Target, a bacterial CopG family transcriptional regulator: MDIDRAMVSPGSVFATPAEVCNSSELTLEQKVEILRRWEYDARELQVAADENMAGGEAVSLEDVLAALHQLGDGAGPSTPIKQ

Starting antibody Fv: VH: EVQLVQSGAEVKKPGASVKVSCKASGYTSDKDYVYWVRQAPGQGLEWIGEILIVIDLKNFNEKFKSRATLTVDTSTSTAYLELSSLRSEDTAVYYCAREQLKTYWGQGTLVTVSS VL: DIQMTQSPSSLSASVGDRVTITCKASQNISKYLAWFQQKPGKAPKGLIYSASKLQSGVPSRFSGSGSGTDFTLTISSLQPEDFATYYCQQGFSRPRTFGQGTKVEIK

Predicted structure:
């Protein structure tokens, strides 16, 4: 995968925030970083949806925060796989 | 339209700890970040660390990681920074900030560390 | 850590002047840049978020532009109340980092 693109445009690389959590190619730090970028994008899309109806396709902020929460609850040592 | 009110100025001796509070009022969300910044006299802004409230996700500037503790009491909408093992170079104004997309700042808390 | 470098460190300008402050990131930070204003003895105040979006209550003479590594804050017609120090901050990665500040003085 293109990790650099995931860091600046996560929705172009992953279909859902959960896919970031489940990636075997990413470190824990990379997963958190990507999801934090996605979080900013989700917050901005909520503002855009209020202005022009474009937000119907956006990943919800709740989905991103749930993925971040999953990493905090289930994260072991810095490994790319779930226990 | 969130307002952040911080606790009053503190004078501490080297080796002590300080705990600064930051109470939010008005419209807030637990999906916000609360972060802390300090400013030494005549200097720029230095980021200390943050909490993403709803999931208690914390991040620190490595410089402060061993001495800083960040907490939030959601029942009172109050965030806390505790900084231990104080030195004279910790003398600064300490600010809390609350961020959604927009950022709102507390008024600052002067912490003076002197013998 | 991502370094943020502001130019100039200080400037003097007259009321009515167009003022431009630049901020350069040591790596691509997309649009995750904020601008803050700080008047002497006061807390910082948010001006711009997401590189170009004006925070509520900020006068329209303030604008931001840029993406990637190079960012600009512009004041289209400087007013006496704009005497302050201006900081950029990146929110792309942690730790969050600030530029060193640009002091704007009114002649």
């Amino acid at each position: 995968m293109d990790i650099d693109r995931a860091m600046v445009s996560p929705g172009s690389v992953f279909a859902t925030p959960a896919e970031v959590c489940n990636s075997s190619e990413l470190t824990l730090e990379q997963k958190v970083e990507i999801l934090r970028r996605w979080e900013y994008d989700a917050r901005e899309l909520q503002v855009a949806a209020d202005e022009n109806m474009a937000g119907g396709e956006a990943v919800s902020l709740e989905d991103v925060l749930a993925a971040l929460h999953q990493l905090g609850d289930g994260a072991g040592p810095s490994t790319p796989i779930k226990q | 339209e969130v307002q952040l009110v911080q606790s009053g100025a503190e004078v501490k001796k080297p080796g002590a700890s300080v705990k600064v509070s930051c109470k939010a009022s008005g419209y807030t969300s637990d999906k916000d970040y609360v972060y802390w910044v300090r400013q030494a006299p005549g200097q720029g802004l230095e980021w200390i660390g943050e909490i993403l409230i709803v999931i208690d996700l914390k991040n620190f500037n490595e410089k402060f990681k061993s001495r800083a503790t960040l907490t939030v009491d959601t029942s009172t909408s109050t965030a806390y920074l505790e900084l231990s093992s104080l030195r004279s170079e910790d003398t600064a104004v300490y600010y809390c900030a609350r961020e959604q997309l927009k950022t709102y700042w507390g008024q600052g808390t002067l912490v003076t560390v002197s013998s | 850590d991502i370094q943020m470098t502001q130019s100039p460190s200080s400037l003097s300008a007259s009321v009515g002047d167009r003022v431009t402050i630049t901020c350069k990131a040591s790596q691509n930070i997309s649009k995750y840049l904020a601008w803050f204003q700080q008047k002497p003895g006061k807390a910082p105040k948010g001006l711009i978020y997401s590189a170009s979006k004006l925070q509520s209550g900020v006068p329209s003479r303030f604008s931001g532009s840029g993406s990637g590594t190079d960012f600009t804050l512009t004041i289209s017609s400087l007013q006496p109340e704009d005497f302050a120090t201006y900081y950029c901050q990146q929110g792309f990665s942690r730790p969050r980092t600030f530029g060193q500040g640009t002091k704007v003085e009114i002649k």

The site is mostly helical. One stretch of the target presents Arg36, Arg37, Glu39, Tyr40, Asp41, Arg43 and Glu44, and another presents Leu61, Glu62, Leu65, Leu68 and His69. At the start, both antibody chains contact the first stretch, while VH also covers the second.

Antibody residues are marked VH or VL, and unmarked residues belong to the target. Numbering runs sequentially along each chain and follows no antibody scheme. All structures and outcomes here are computed, so experiments could tell a different story. Each variant is built on the best design so far, called the incumbent.

## Variant 1: CDR-H2, H3 and L3

VH Leu52Arg, VH Leu101Asn and VL Phe92Arg together are predicted to be severely damaging. In the starting design, VH Leu101 rests against Arg43 and Glu44, VL Phe92 lies against Arg37, and VH Leu52 grazes Glu39, Arg43 and Leu65. The variant has no reliable pose, so any explanation is an inference: it gives up hydrophobic surface and brings positive charges near target arginines.

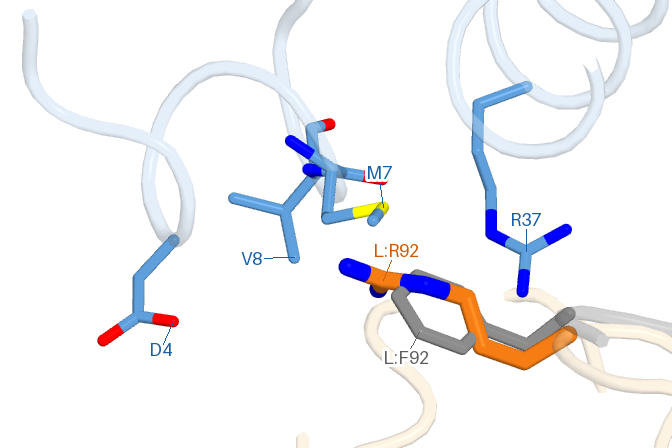
VL Phe92Arg overlaid on the starting pose near Met7, Val8 and Arg37, with the old side chain gray, the new one orange and target residues blue. The close-ups each come from a single predicted structure, whose polar contacts are dashed; the text follows the consensus of the predictions, so the two can differ.

## Variant 2: CDR-H1 and H3

With VH Asp30Asn and VH Leu101Ile, computed binding goes up. VH residue 30 makes no lasting contact in either form, whereas VH Ile101 keeps Arg43 and Glu44 and adds Tyr40. As the pose shifts, VH Gln100 gains a backbone hydrogen bond to Arg43, and VL Lys53 a salt bridge to Glu44. Isoleucine's branching may fit this surface better, though neither replacement is tested alone. Both pass into the new incumbent.

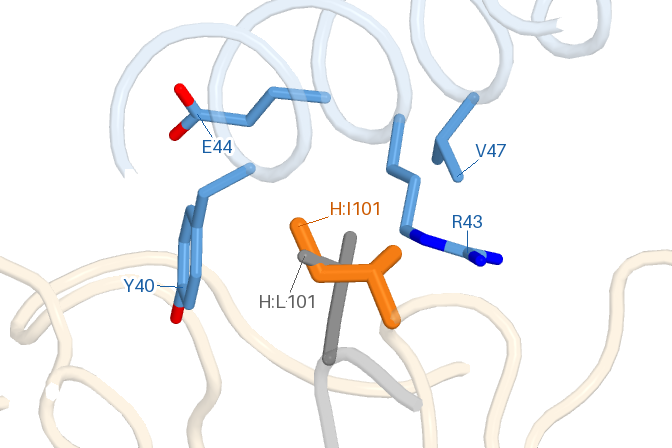
VH Leu101Ile beside Tyr40, Arg43, Glu44 and Val47.

## Variant 3: CDR-H3 and L2

Pairing VH Lys102Leu with VL Ser50Lys sends computed binding sharply down. In the incumbent, VH Lys102 forms a salt bridge with Glu51, and VL Ser50 hydrogen-bonds to Tyr40 and Glu44. The variant cannot be placed with confidence. Leucine cannot keep the bridge, and lysine may be too long for the serine's space despite the acidic residue nearby.

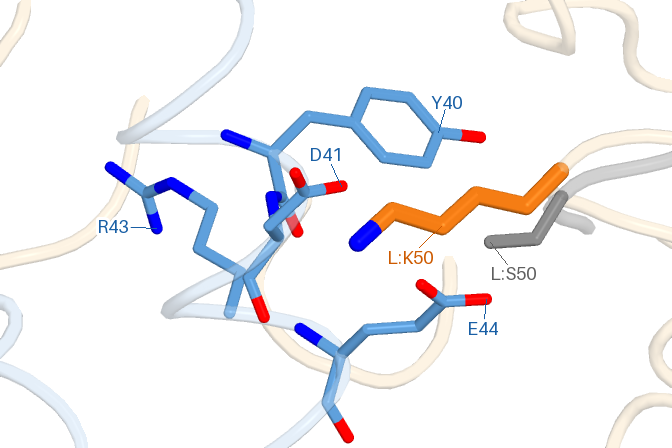
VL Ser50Lys overlaid on the incumbent's pose near Tyr40, Asp41 and Glu44.

## Variant 4: CDR-H1 and H3

The combination of VH Asn30Tyr, VH Tyr33Thr and VH Glu99Arg is predicted to be very damaging, and no dependable pose emerges. VH Tyr33 hydrogen-bonds to Arg36 and Glu39, probably beyond threonine's reach. VH Glu99 lies at the edge of Arg43, where reversing its charge could cause repulsion. VH Asn30 has no stable contact to lose.

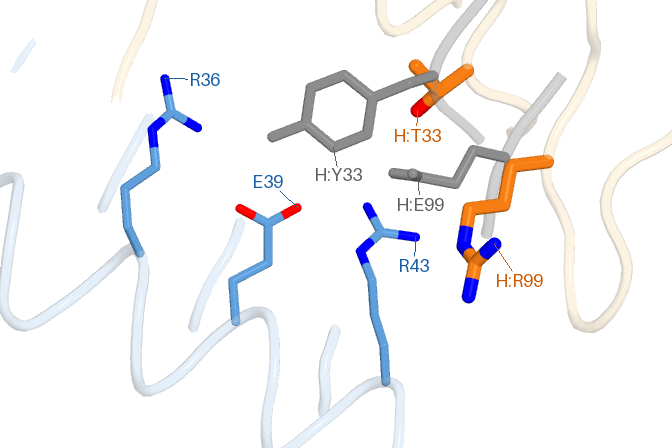
VH Tyr33Thr and VH Glu99Arg overlaid on the incumbent's pose near Arg36, Glu39 and Arg43.

## Variant 5: CDR-H1

Computed binding falls steeply with VH Lys31Ile and VH Asp32Gln. VH Lys31 lies along Leu61 and Leu65, pairs with Glu62 and makes a backbone hydrogen bond to Arg43, which VH Asp32 only brushes. Lysine offers both a hydrocarbon stem and a charged tip, and isoleucine lacks the tip. That loss is a plausible cause, but the new pose is uncertain.

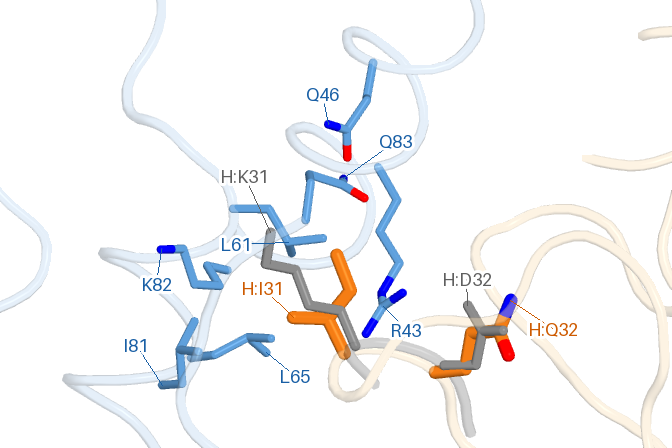
VH Lys31Ile and VH Asp32Gln overlaid on the incumbent's pose near Arg43, Gln46, Leu61 and Leu65.

## Variant 6: CDR-H1, H3 and L2

VH Tyr33Trp, VH Ile101Asp and VL Ser50Phe are predicted to be highly damaging as a set. With no trustworthy pose, all remain suspects. Tryptophan lacks the hydroxyl that VH Tyr33 can offer Arg36 and Glu39, aspartate puts negative charge beside Glu44, and phenylalanine may crowd Tyr40.

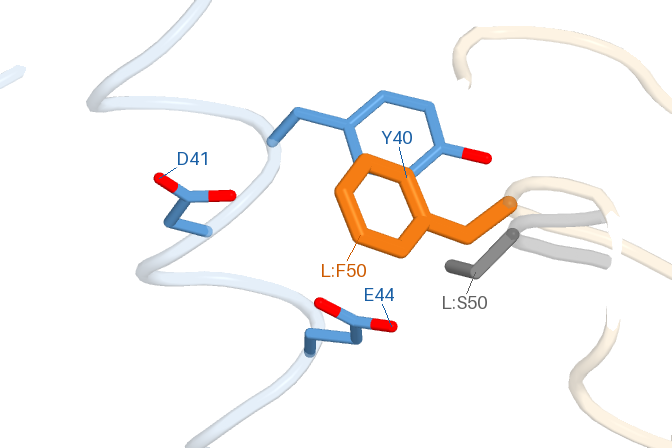
VL Ser50Phe overlaid on the incumbent's pose near Tyr40, Asp41 and Glu44.

## Variant 7: CDR-H2 and L3

VH Val54Gln with VL Arg94Glu is predicted to be tolerated, leaving binding about level. VH Val54 merely skims Leu65, while the glutamine hydrogen-bonds to Glu62 in a shifted pose. VL Glu94 removes a positive charge next to Arg36 but also loses most of the packing there. Gains and losses may cancel, and the incumbent stays.

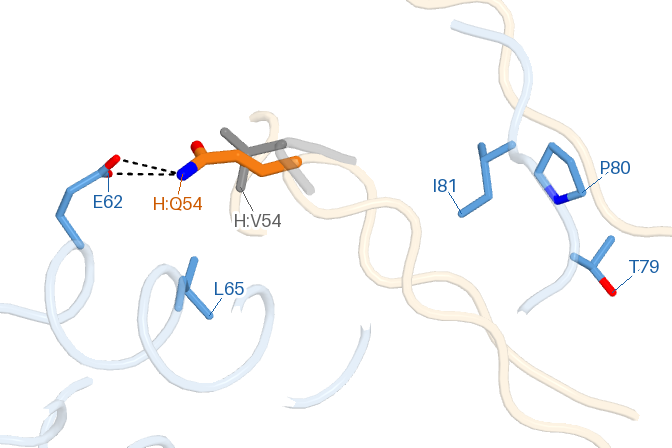
VH Val54Gln beside Glu62, Leu65 and Ile81.

## Variant 8: CDR-H1, H3 and L1

After VH Tyr27Ile, VH Ile101Thr and VL Ser30Arg, computed binding goes down. VH Thr101 touches Arg43 and Val47 but loses the isoleucine's contacts with Tyr40 and Glu44. VL Arg30 gains a salt bridge to Asp41, and VH residue 27 stays out of steady contact. The pose moves, separating VH Gln100 from its Arg43 bond, VH Lys102 from Glu51 and VL Tyr32 from its packing with Arg37. The new bridge apparently cannot repay these losses.

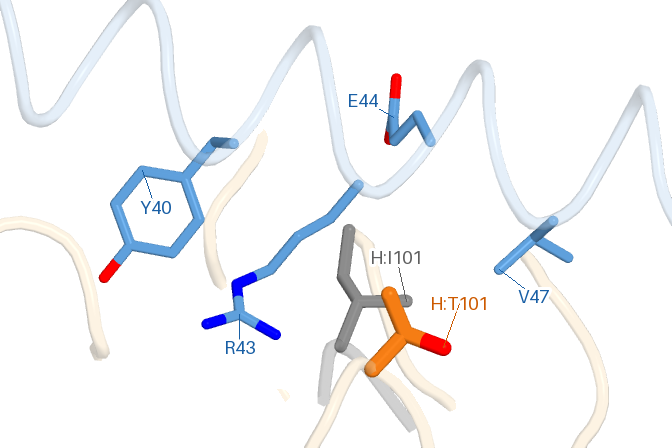
VH Ile101Thr beside Tyr40, Arg43, Glu44 and Val47.

## Variant 9: CDR-H1 and H3

The pair VH Ser29Pro and VH Gln100Asp is predicted to be damaging. Aspartate might seem a natural partner for Arg43, yet it hardly reaches that residue, and the glutamine's backbone hydrogen bond is lost. VH Ile101 also leaves Glu44 as the pose changes. VH residue 29 has no regular contact either way, although proline could reshape its loop.

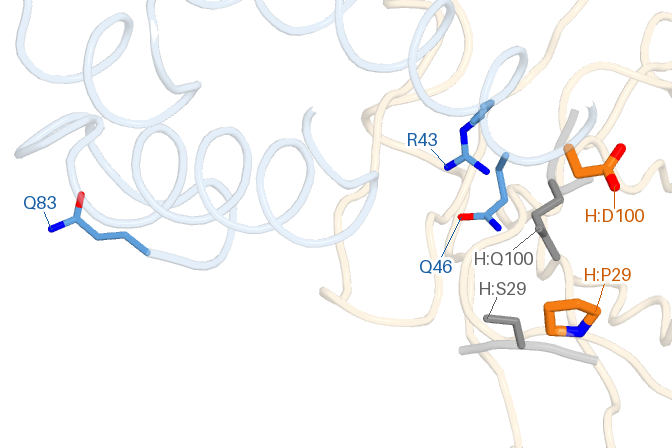
VH Gln100Asp and VH Ser29Pro with Arg43, Gln46 and Gln83.

## Variant 10: CDR-H1 and H2

Introducing VH Tyr33Glu, VH Leu52Arg and VH Val54Leu drives computed binding far down and leaves the pose unresolved. Glutamate replaces a ring that bonds to Glu39 with a charge likely to repel it. Arginine may sit poorly near Arg43 and Leu65, where VH Leu52 makes light contact. The effect of enlarging VH Val54 beside Leu65 is unclear.

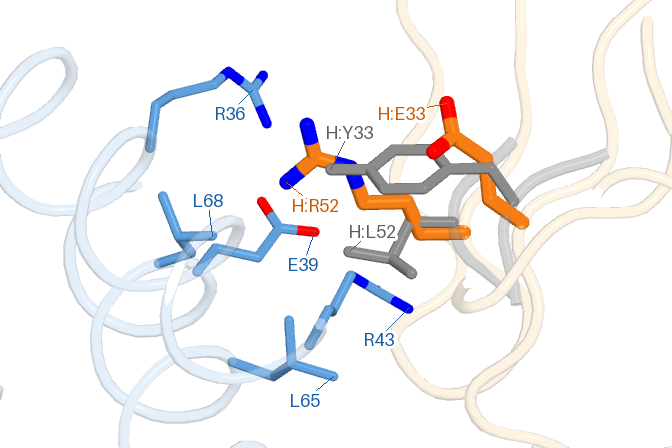
VH Leu52Arg and VH Tyr33Glu overlaid on the incumbent's pose near Arg36, Glu39, Arg43 and Leu65.

## Variant 11: CDR-H1 and H3

VH Tyr33Ile with VH Gln100Tyr is predicted to be strongly advantageous. VH Tyr100 keeps the backbone hydrogen bond to Arg43 and adds packing across Arg43, Gln46, Val47 and Leu61. VH Ile33 gives up the hydrogen bonds to Arg36 and Glu39 but still leans on Arg43.

In the shifted pose, VH Glu50 forms a salt bridge with Arg36, VH Leu57 meets the same arginine, and VH Leu52 settles against Leu65. This broader contact appears to outweigh losses such as VH Ile101's packing with Glu44. The replacements share the credit, and both enter the new incumbent.

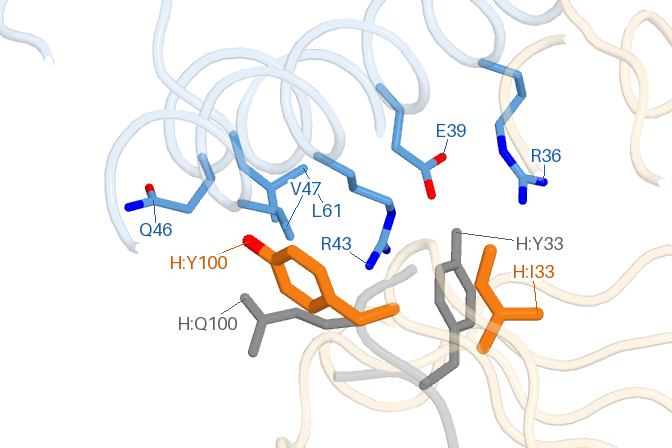
VH Gln100Tyr and VH Tyr33Ile with Glu39, Arg43, Gln46, Val47 and Leu61.

## Variant 12: CDR-H2 and L2

A large drop in computed binding follows VH Ile55Thr, VH Leu57Pro and VL Ser50Arg. In the incumbent, VH Ile55 covers Leu68 and His69, and VH Leu57 touches Arg36 and Leu68. No convincing pose is found, but threonine and proline probably thin this packing, while arginine puts bulk where VL Ser50 sits close to Tyr40.

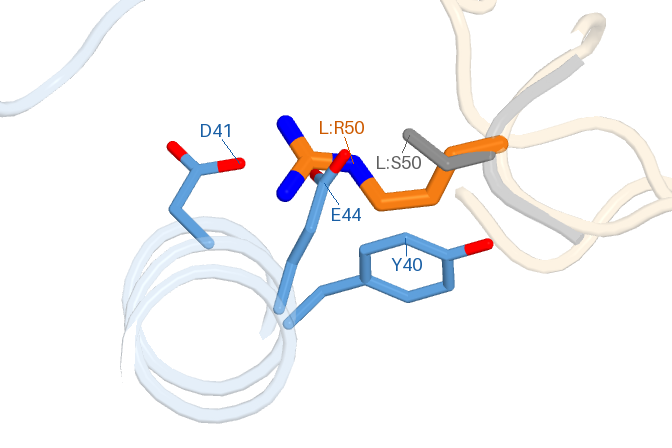
VL Ser50Arg overlaid on the incumbent's pose near Tyr40, Asp41 and Glu44.

## Variant 13: CDR-H2, H3 and L3

VH Glu50Asp, VH Lys102Arg and VL Arg94Trp are together predicted to be severely damaging. The VH replacements preserve the charges that pair with Arg36 and Glu51, but alter their reach. Aspartate may fall short of Arg36, and tryptophan may crowd it. Without a reliable pose, these possibilities cannot be separated.

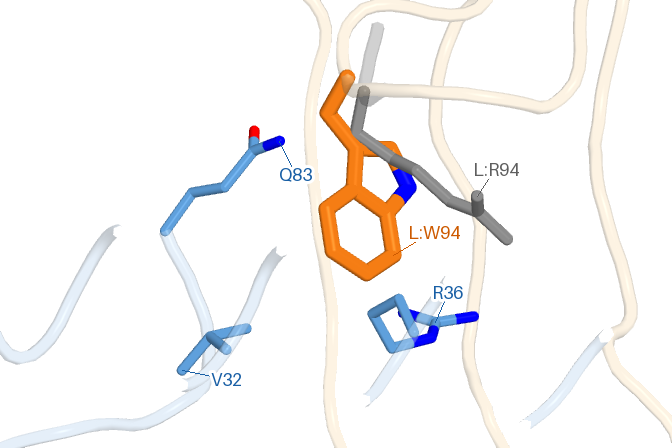
VL Arg94Trp overlaid on the incumbent's pose near Val32, Arg36 and Gln83.

## Variant 14: CDR-L1 and L3

With VL Tyr32Phe and VL Arg94Pro, computed binding goes down sharply. Phenylalanine still lies against Arg37 and Tyr40, but without the hydroxyl it loses the hydrogen bonds to Asp41 and the Arg37 backbone. VL Pro94 removes the like charge near Arg36 and just grazes Lys82, while VH Asn59 loses its bond to Arg36. The missing hydroxyl and a proline-constrained loop could each contribute.

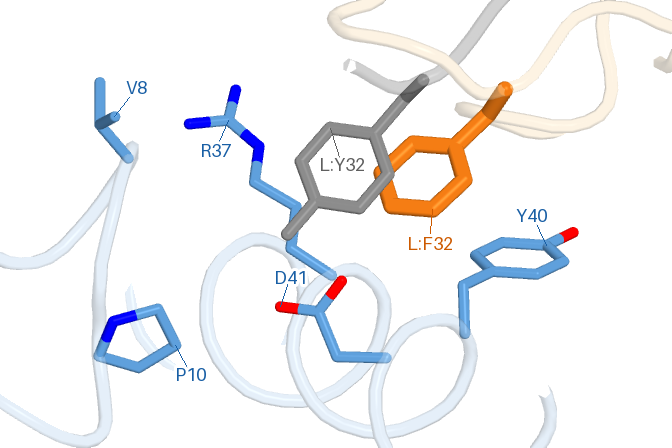
VL Tyr32Phe beside Arg37, Tyr40 and Asp41.

## Variant 15: CDR-H3 and L1

Combining VH Lys102Ser, VL Ser30Ala and VL Tyr32His is predicted to be advantageous. Histidine keeps a ring against Arg37 and Tyr40 and, unlike phenylalanine, hydrogen-bonds to Asp41. VL Ala30 eases away from Val8 as VL Asn28 takes up that contact, and VL Ser93 gains a hydrogen bond to Arg37. VH Ser102 drops the Glu51 salt bridge, which suggests that losing it was not the main problem in variant 3. All three replacements carry into the new incumbent, their separate contributions unknown.

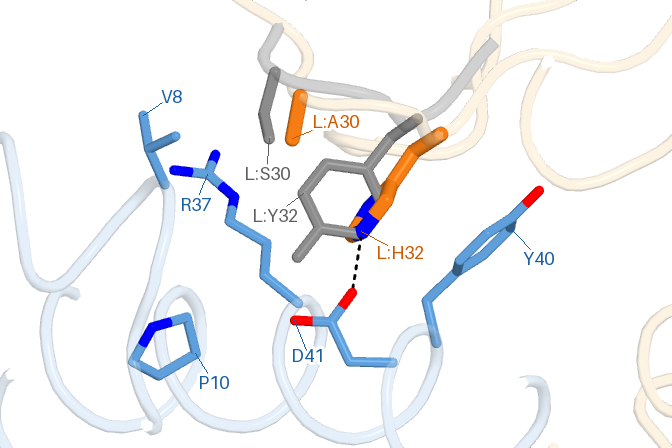
VL Tyr32His and VL Ser30Ala with Val8, Arg37, Tyr40 and Asp41.

## Variant 16: CDR-H1, H3 and L1

VH Ile33Tyr, VH Tyr100Phe and VL His32Tyr take computed binding far down. The local contacts do not explain this well: VH Phe100 keeps the tyrosine's partners, VL Tyr32 still bonds to Asp41, and VH Tyr33 regains its bond to Glu39. The cost may lie elsewhere, since VH Leu52 loses Leu65, VL Asn28 loses Val8 and VL Ser93 loses its bond to Arg37.

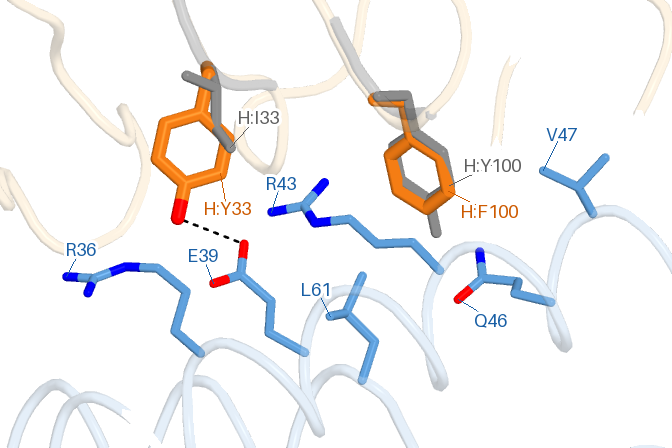
VH Tyr100Phe and VH Ile33Tyr with Glu39, Arg43, Val47 and Leu61.

## Variant 17: CDR-H3 and L2

Computed binding is essentially unchanged by VH Ile101Val and VL Ser50Gly. Valine keeps Arg43 and Val47 and trades Tyr40 for Glu44. Glycine lacks serine's hydroxyl but makes backbone hydrogen bonds to Tyr40 and Glu44. New packing by VH Leu57 on Leu68 and VL Tyr49 on Glu44 may offset the lost bond between VH Tyr100 and Arg43. The incumbent is retained.

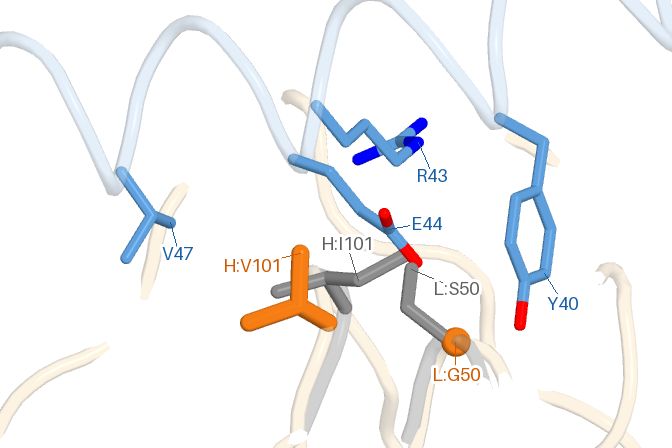
VH Ile101Val and VL Ser50Gly with Tyr40, Arg43, Glu44 and Val47.

## Variant 18: CDR-H2 and L2

VH Leu52Asn with VL Lys53Phe is predicted to be very damaging. Asparagine exchanges the packing against Leu65 for a hydrogen bond to Glu39. Phenylalanine presses against Glu44, which the lysine only approached. Both changes plausibly cost something, as one surrenders hydrophobic contact and the other swaps a complementary charge for a nonpolar ring.

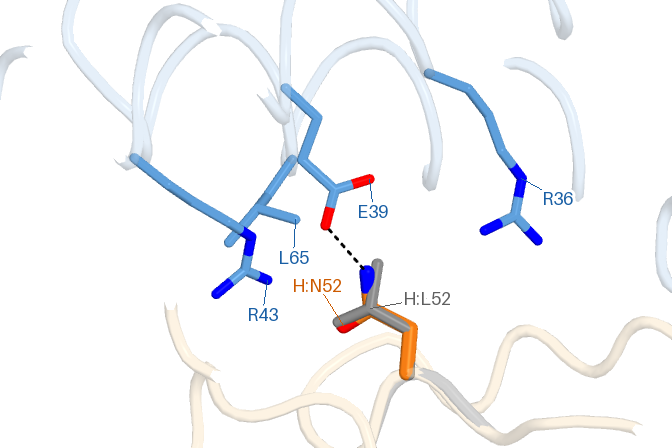
VH Leu52Asn beside Arg36, Glu39, Arg43 and Leu65.

## What the target wants

The best design is variant 15, predicted to bind far better than the start. It carries VH Asp30Asn, VH Tyr33Ile, VH Gln100Tyr, VH Leu101Ile, VH Lys102Ser, VL Ser30Ala and VL Tyr32His.

Final sequence: VH: EVQLVQSGAEVKKPGASVKVSCKASGYTSNKDIVYWVRQAPGQGLEWIGEILIVIDLKNFNEKFKSRATLTVDTSTSTAYLELSSLRSEDTAVYYCAREYISTYWGQGTLVTVSS VL: DIQMTQSPSSLSASVGDRVTITCKASQNIAKHLAWFQQKPGKAPKGLIYSASKLQSGVPSRFSGSGSGTDFTLTISSLQPEDFATYYCQQGFSRPRTFGQGTKVEIK

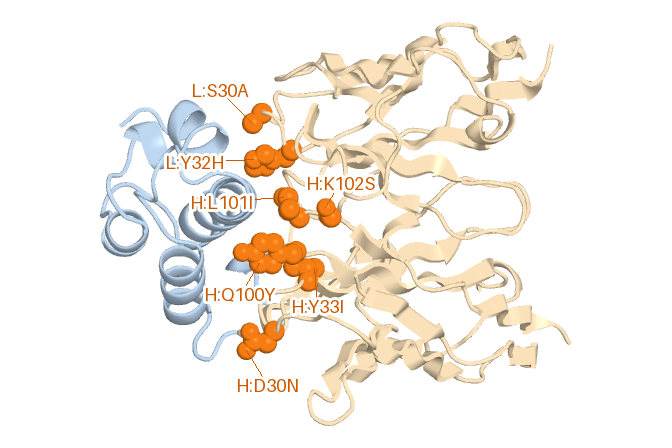
The final complex, with the target pale blue, the antibody pale orange and side chains that differ from the start as orange spheres.

Because replacements always come in groups, preferences at single positions are inferences. Although the site is rich in charges, the predictions favor hydrophobic packing across it: tyrosine at VH 100 over Arg43, Val47 and Leu61, isoleucine or valine at VH 101, and aliphatic side chains at VH 52, 55 and 57 against Leu65, Leu68 and Arg36. Alongside VH Tyr100, they favor isoleucine at VH 33.

Around this core, the favored design keeps VH Lys31 paired with Glu62, VH Glu50 with Arg36 and VL Phe92 against Arg37. VL 32 appears to need a ring that can also hydrogen-bond to Asp41, and VL 50 a residue as small as serine or glycine.

The predictions disfavor bulk at VL 50 and polar or charged side chains at VH 52 and VH 101. They also give little reward for a new hydrogen bond or salt bridge when established packing is lost along the way.